The target was a response regulator receiver protein.

Target sequence: MSLRVLLVDDSKVSRLALTKSLRKIDESLQISEVNSADAAEQHLANENVDLMLIDFNMPERDGLELAEVVTATYPHIKQTLVTANIQDAIRERAAEMGLAFIGKPVKPEELANIIGG

Starting minibinder sequence: SDRARLKRLLERMFREMEGYDIELDFLYRVIRILDDPSLSFAELERLIREAFREYREELRRRYQ

Computed backbone of the complex, before any changes:
């Protein structure tokens, strides 16, 4: 059974790069993309997801705000916060929530660990 | 806003690339420009346009 992955990032360039990197690791992944936290919640109401890659820096609702909702409502989904913004405060918030955290640009080995782990 | 203008610019640039399999190395080049905190919005816009123009010309040479 292939993993169902949801990419949540308002940057088309970032989503395209993530998709291409994920395909190089596992061509069978079922990848869906949304460009906001609200769109992510709408997707989750209608589709099953195994893994979410969530960008922190999104307009209106940031990735940690979305992650809180997902943790509360969909505790089975594995979440990873992906961000170009590696400030200590953001890292500390992610750690407090028990979220995996990786920086952009995402290295292939980091993605492989997330998919395999 | 500058963020919205940058998104619209990127949408236009990618539309001009429809039909090409855009290489990961190029995407990382664009991401590095976008993530450079030392660049003003004007500099970001200029470098993005230049990067896409150069890449688009390279792809046309390969596939023509």
């Amino acid at each position: 059974m292939s993993l169902r992955v949801l990419l949540v990032d308002d940057s088309k360039v970032s989503r395209l790069a993530l998709t291409k990197s994920l395909r190089k690791i596992d061509e069978s992944l079922q990848i869906s993309e949304v460009n906001s936290a609200d769109a992510a919640e709408q997707h989750l109401a209608n589709e099953n997801v195994d893994l979410m890659l969530i960008d922190f820096n999104m307009p209106e609702r940031d990735g940690l705000e979305l992650a809180e909702v997902v943790t509360a409502t969909y505790p089975h989904i594995k979440q990873t916060l992906v961000t170009a913004n590696i400030q200590d405060a953001i890292r500390e918030r992610a750690a407090e929530m028990g979220l995996a955290f990786i920086g952009k640009p995402v290295k292939p080995e980091e993605l492989a660990n997330i998919i395999g782990g | 806003s500058d963020r919205a203008r940058l998104k619209r610019l990127l949408e236009r640039m990618f539309r001009e690339m429809e039909g090409y399999d855009i290489e990961l190395d190029f995407l990382y080049r664009v991401i590095r420009i976008l993530d450079d905190p030392s660049l003003s919005f004007a500099e970001l816009e200029r470098l993005i346009r230049e990067a896409f123009r150069e890449y688009r010309e390279e792809l046309r040479r390969r596939y023509q």

All structures and outcomes here were computed rather than measured, so every statement about binding is a prediction drawn from a modeled interface.

## Step 1: R3Y/F14W

R3Y/F14W was expected to reduce affinity greatly relative to the starting design. In binder helix 1, R3 had formed a salt bridge with target D10 and a hydrogen bond to the backbone of target N57, while F14 lay against target K12, V13 and L16. Tyrosine lacks the charge for that bridge and tryptophan needs more room, but the variant could not be placed reliably, so both explanations remained inferences.

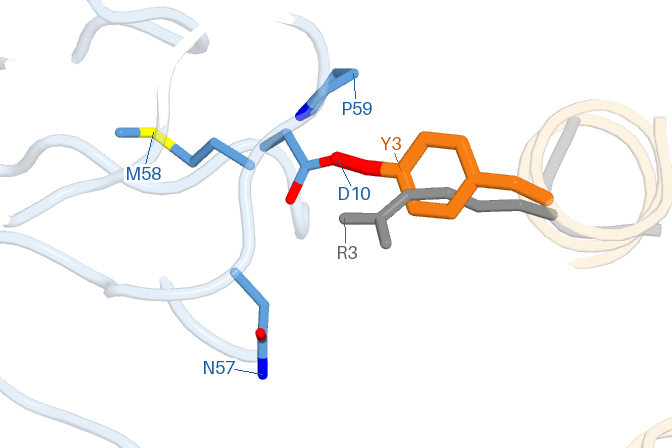
R3Y beside target D10, N57, M58 and P59, with the old side chain in gray, the new one in orange and target residues in blue. Dashes in these pictures mark polar contacts in a single prediction; the text counts only contacts that most of the models share.

## Step 2: F14L/L27F

A large drop in affinity was predicted for F14L/L27F. L27, in binder helix 2, had rested on target L16, A17 and K20. The mutations removed an aromatic ring from helix 1 and added one to helix 2, where it may have crowded the target helix. No dependable binding pose emerged to show whether it did.

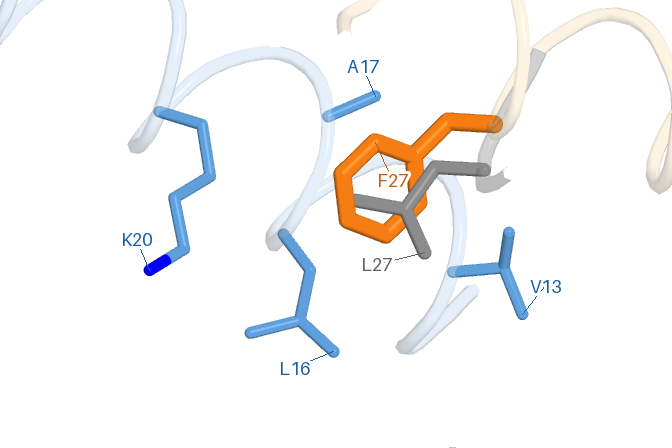
L27F with target V13, L16, A17 and K20.

## Step 3: L27Y/Y28M

L27Y/Y28M, both in helix 2, was expected to reduce affinity sharply. Binder Y28 had touched target P105 and hydrogen-bonded to target S21 and the V106 backbone. Methionine has no hydroxyl for such bonds, and tyrosine at binder position 27 brought a bulky, polar-tipped ring to a largely nonpolar contact. The modeled complex was too uncertain to reveal new contacts.

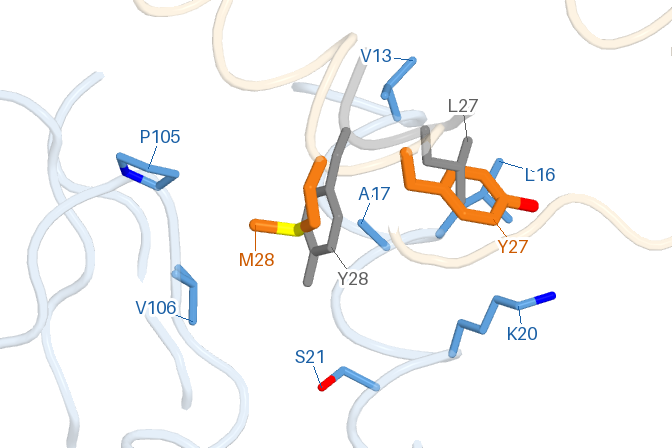
L27Y/Y28M near target L16, A17, K20, S21, P105 and V106.

## Step 4: F14D/D35Y

With F14D/D35Y, predicted affinity fell steeply. Aspartate put a charge where binder F14 had covered target V13 and L16, and tyrosine added bulk where D35, in helix 2, had met target A84. Either could have disturbed the fit, although the binder's position on the target was left unresolved.

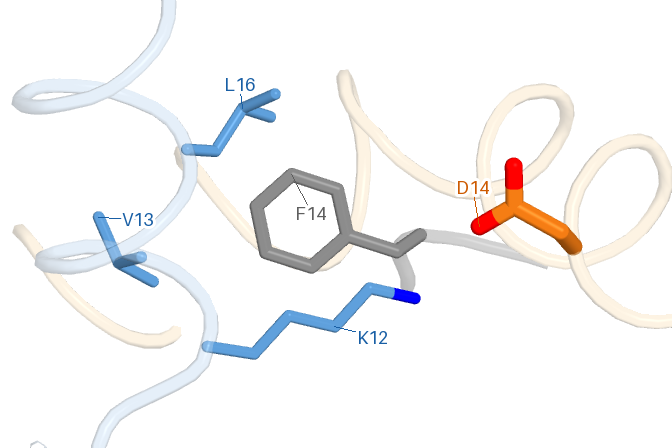
F14D, with the variant laid onto the earlier design's pose, beside target K12, V13 and L16.

## Step 5: D21P/L27A

D21P/L27A was expected to reduce affinity by a wide margin. D21, in the loop between the binder's first two helices, had formed a salt bridge with target K20. Proline cannot supply that charge and restricts the backbone, while alanine has much less surface than L27 had offered target L16 and A17. Without a trustworthy pose, these were only plausible causes.

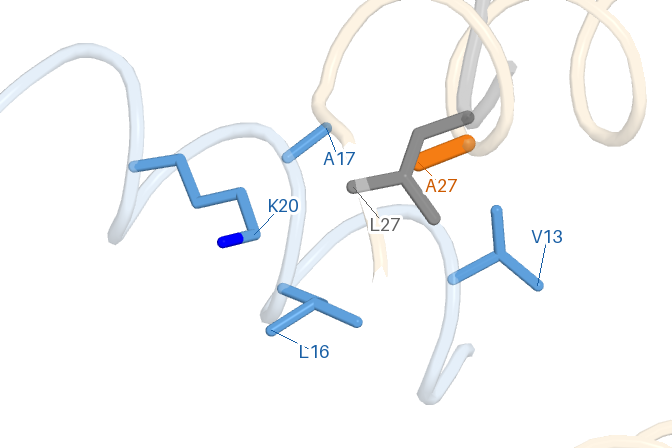
L27A, superimposed on the earlier design's pose, with target V13, L16, A17 and K20.

## Step 6: I31Y/L34F

Much weaker binding was predicted for I31Y/L34F. In binder helix 2, I31 had packed against target V13, which L34 only grazed. Two aromatic rings may have been too large for this stretch of the interface, but the variant had no convincing placement in which to check their fit.

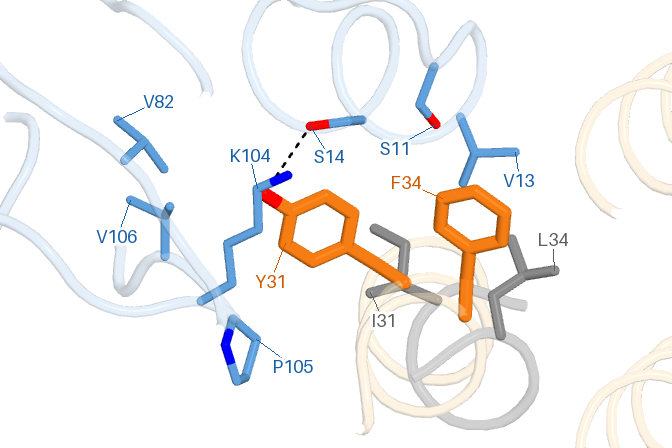
I31Y/L34F among target S11, V13, S14, V82, K104, P105 and V106.

## Step 7: L27F/Y28E

L27F/Y28E was expected to reduce affinity greatly, leaving the starting design as the running best. Phenylalanine again replaced the leucine facing target L16, A17 and K20, and glutamate introduced a charge where binder Y28 had met target P105. The new contacts could not be established, and neither mutation could be blamed alone.

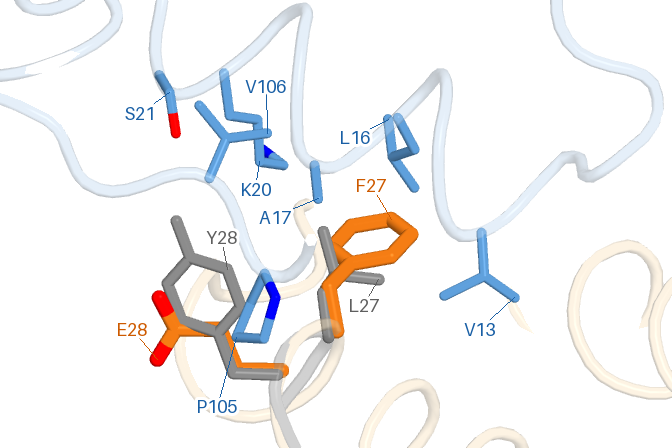
L27F/Y28E, laid onto the earlier design's pose, near target L16, A17, K20, S21 and P105.

## Step 8: Y28N/D35N

Y28N/D35N was expected to enhance affinity greatly, and the variant became the running best. Binder N28 kept the contact with target P105 but gave up the tyrosine's hydrogen bonds to target S21 and V106. N35 lay against target A84 as the aspartate had, while binder I31 and R32 gained packing against target P105.

A smaller residue at position 28 may have let helix 2 settle against this target loop, and a neutral amide may have been easier to bury beside A84 than a carboxylate. The two effects were not separated.

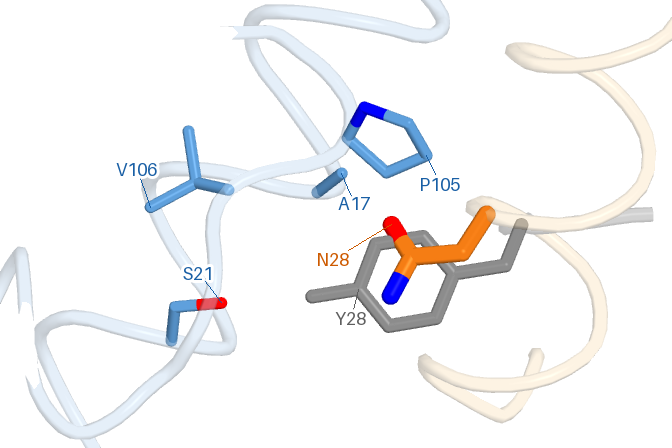
Y28N with target A17, S21, P105 and V106.

## Step 9: F14L/V30L

Predicted affinity rose with F14L/V30L, and both mutations were carried forward. In the running best, binder F14 had contacted target V13, whereas L14 lay against target K12 and L16. In helix 2, L30 kept the valine's contact with target V13, perhaps filling the space more fully. F14L had also been part of the large loss in step 2, which suggested that its partner mutation or the surrounding sequence mattered.

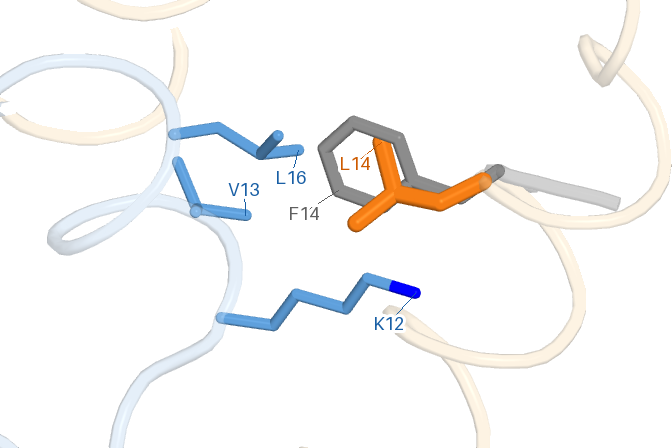
F14L beside target K12, V13 and L16.

## Step 10: L27I/P37L

L27I/P37L was expected to reduce affinity sharply and was set aside. Binder I27 retained target L16, A17 and K20 and added V13, but binder L14 lost its contact with target L16. Loop position 37 made no lasting target contact with either side chain. These changes hardly explained so large a loss. Isoleucine's lower helix preference or the removal of a loop-stiffening proline may have contributed.

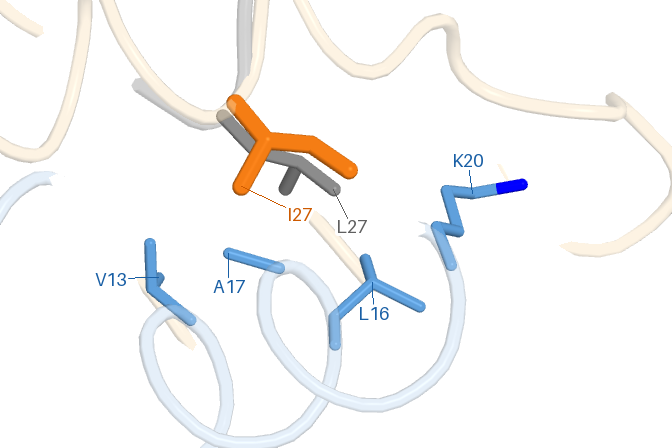
L27I facing target V13, L16, A17 and K20.

## Step 11: K7N/L44A

K7N/L44A was expected to enhance affinity and gave the new running best. K7, in helix 1, had only brushed target D10, whereas N7 hydrogen-bonded to target D10 and S11 and packed against S11. Binder R3 gained a salt bridge with target D55, though it also approached the like-charged target K104. Binder E11 picked up target K12, while L14 lost target K12 and L16.

The short amide appeared to suit this polar target loop. Position 44, in helix 3, had no stable target contact before or after, but an indirect contribution could not be excluded.

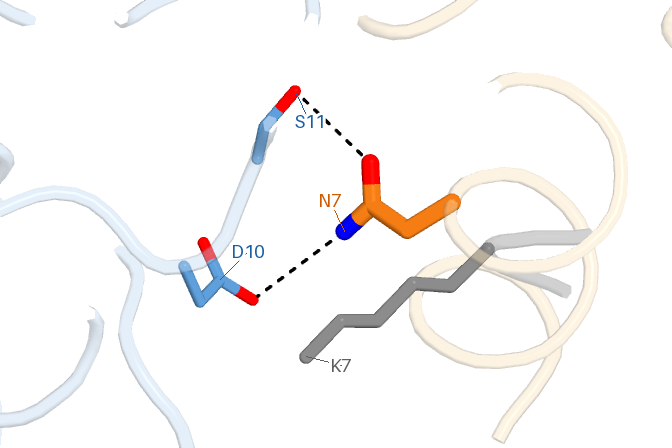
K7N next to target D10 and S11.

## Step 12: L24N/N35S

Lower affinity was predicted for L24N/N35S, so neither helix 2 mutation was kept. Binder L24 had covered target A17, while N24 instead touched target K20 and hydrogen-bonded to S21. The shorter S35 scarcely reached target A84. Binder N7 also lost its hydrogen bond to target S11, and I31 its contact with target S14. The new polar contact apparently did not repay these losses.

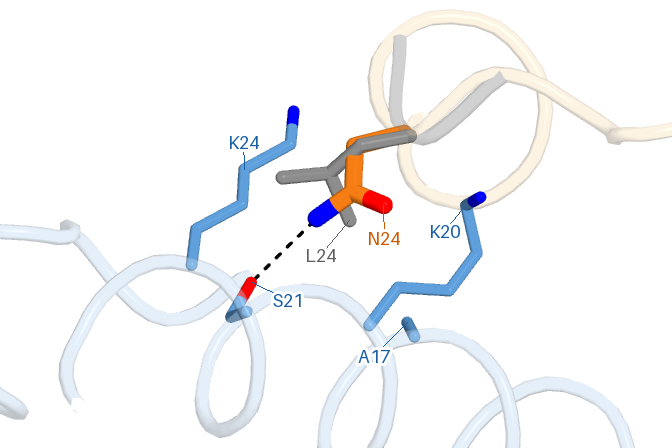
L24N with target A17, K20, S21 and K24.

## Step 13: I22D/R32L

I22D/R32L was expected to reduce affinity, and the running best stood. Binder loop residue 22 kept its backbone hydrogen bond to target K20, an interaction that needs no particular side chain. In helix 2, L32 rested on target P105 as the arginine had. The contacts therefore did not explain the decline.

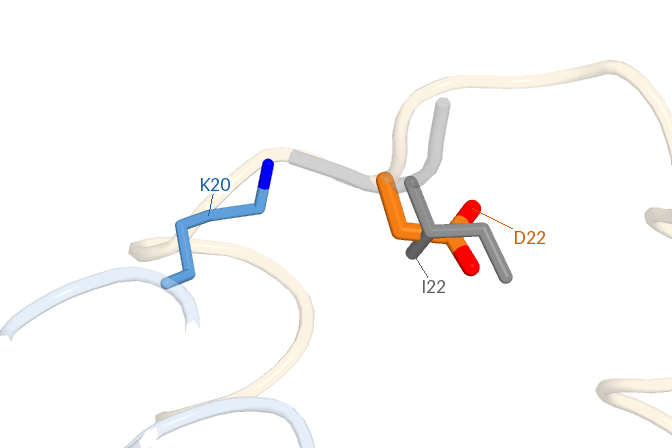
I22D beside target K20.

## Step 14: L27S/I31Q

For L27S/I31Q, the prediction was a large loss of affinity. Binder L27 had packed against target V13, L16 and A17, but serine only skimmed V13, S14 and A17. Binder I31 had packed against target V13, S14 and K104, whereas glutamine hydrogen-bonded to S11 and K104.

Elsewhere, binder L14 gained target K12 and L16, D21 gained packing against target K20, and R3 no longer sat close to target K104, but N7 lost its hold on target S11. The loss of nonpolar packing along helix 2 probably outweighed the gains, and the variant was dropped.

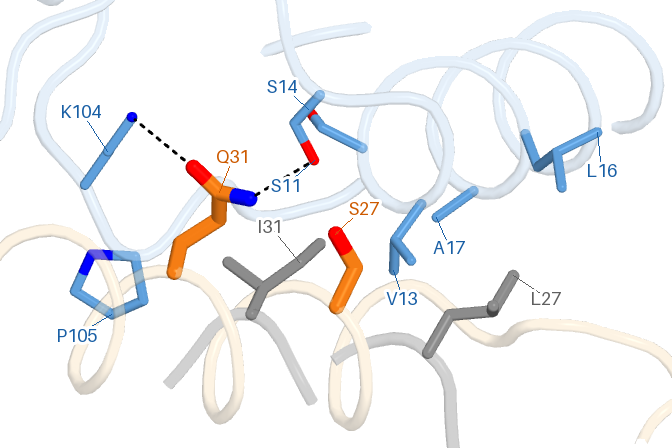
L27S/I31Q among target S11, V13, S14, L16, A17, K104 and P105.

## Step 15: N7E/L27F

N7E/L27F was expected to reduce affinity and was not retained. Binder E7 kept the contacts with target S11 but lost the hydrogen bond to D10, and binder R3 lost its salt bridges with target D10 and D55. An added negative charge may have unsettled this acidic patch. F27 kept the leucine's contacts and added target K20, so the ring could be accommodated here, although binder I31 lost target S14.

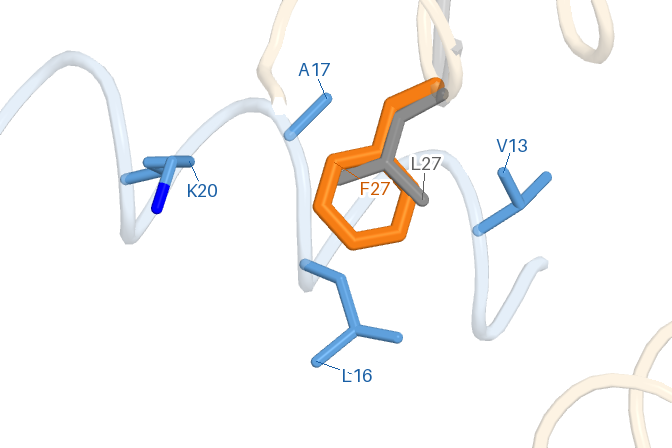
L27F against target V13, L16, A17 and K20.

## Step 16: D21T/I22D

A steep fall in affinity was predicted for the loop mutations D21T/I22D. Binder T21 lost the salt bridge with target K20 and found no consistent replacement. D22 lay against K20 but no longer made the backbone hydrogen bond. That bond had survived I22D in step 13, which suggested that D21 helped position the loop and that an acid one residue along was no substitute.

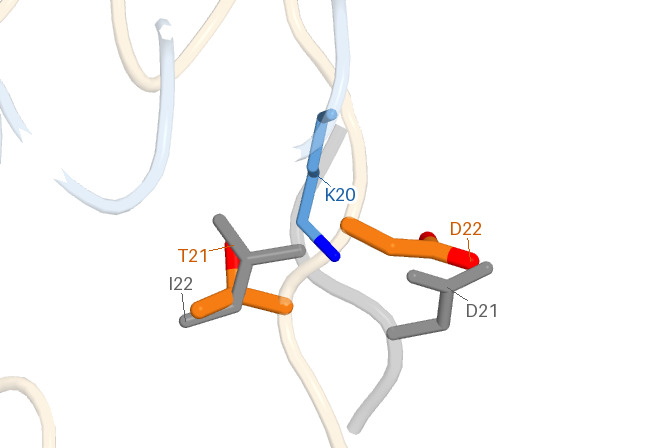
D21T/I22D around target K20.

## The overall best design

The best design was the one from step 11, carrying K7N/F14L/Y28N/V30L/D35N/L44A. Together, these mutations were expected to enhance affinity greatly over the start, and the interface was modeled with confidence.

Final sequence: SDRARLNRLLERMLREMEGYDIELDFLNRLIRILNDPSLSFAEAERLIREAFREYREELRRRYQ

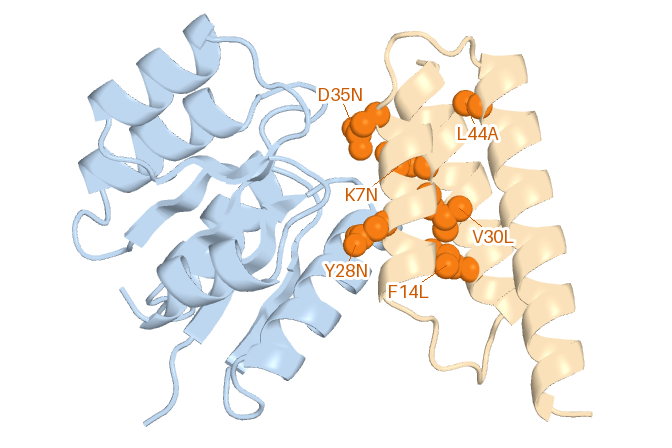
The whole final complex, with the target in pale blue, the binder in pale orange and side chains that differ from the start as orange spheres.

## What this target wanted from a binder

The predictions favored medium-sized aliphatic side chains against the target helix bearing V13, L16 and A17. Binder L10, L14, L27, L30 and I31 gathered around V13, with L27 also reaching L16 and joining L24 on A17. Every variant that replaced L27 or I31 fared worse, although each carried a second mutation.

Around this center, the favored contacts were mostly polar. At one end, a positive R3 paired with target D10 and D55, and a short, neutral N7 bonded to target D10 and S11. At the other, an acidic D21 and the backbone of I22 held target K20. Asparagines at binder positions 28 and 35, introduced together, suited target P105 and A84, with R32 also resting on P105.

The predictions disfavored variants with aromatic, very small or polar residues in place of L27, an aromatic or polar residue at position 31, an acid at position 7, 14 or 22, or no acid at position 21. They also argued against trading nonpolar packing at positions 24 and 31 for new hydrogen bonds.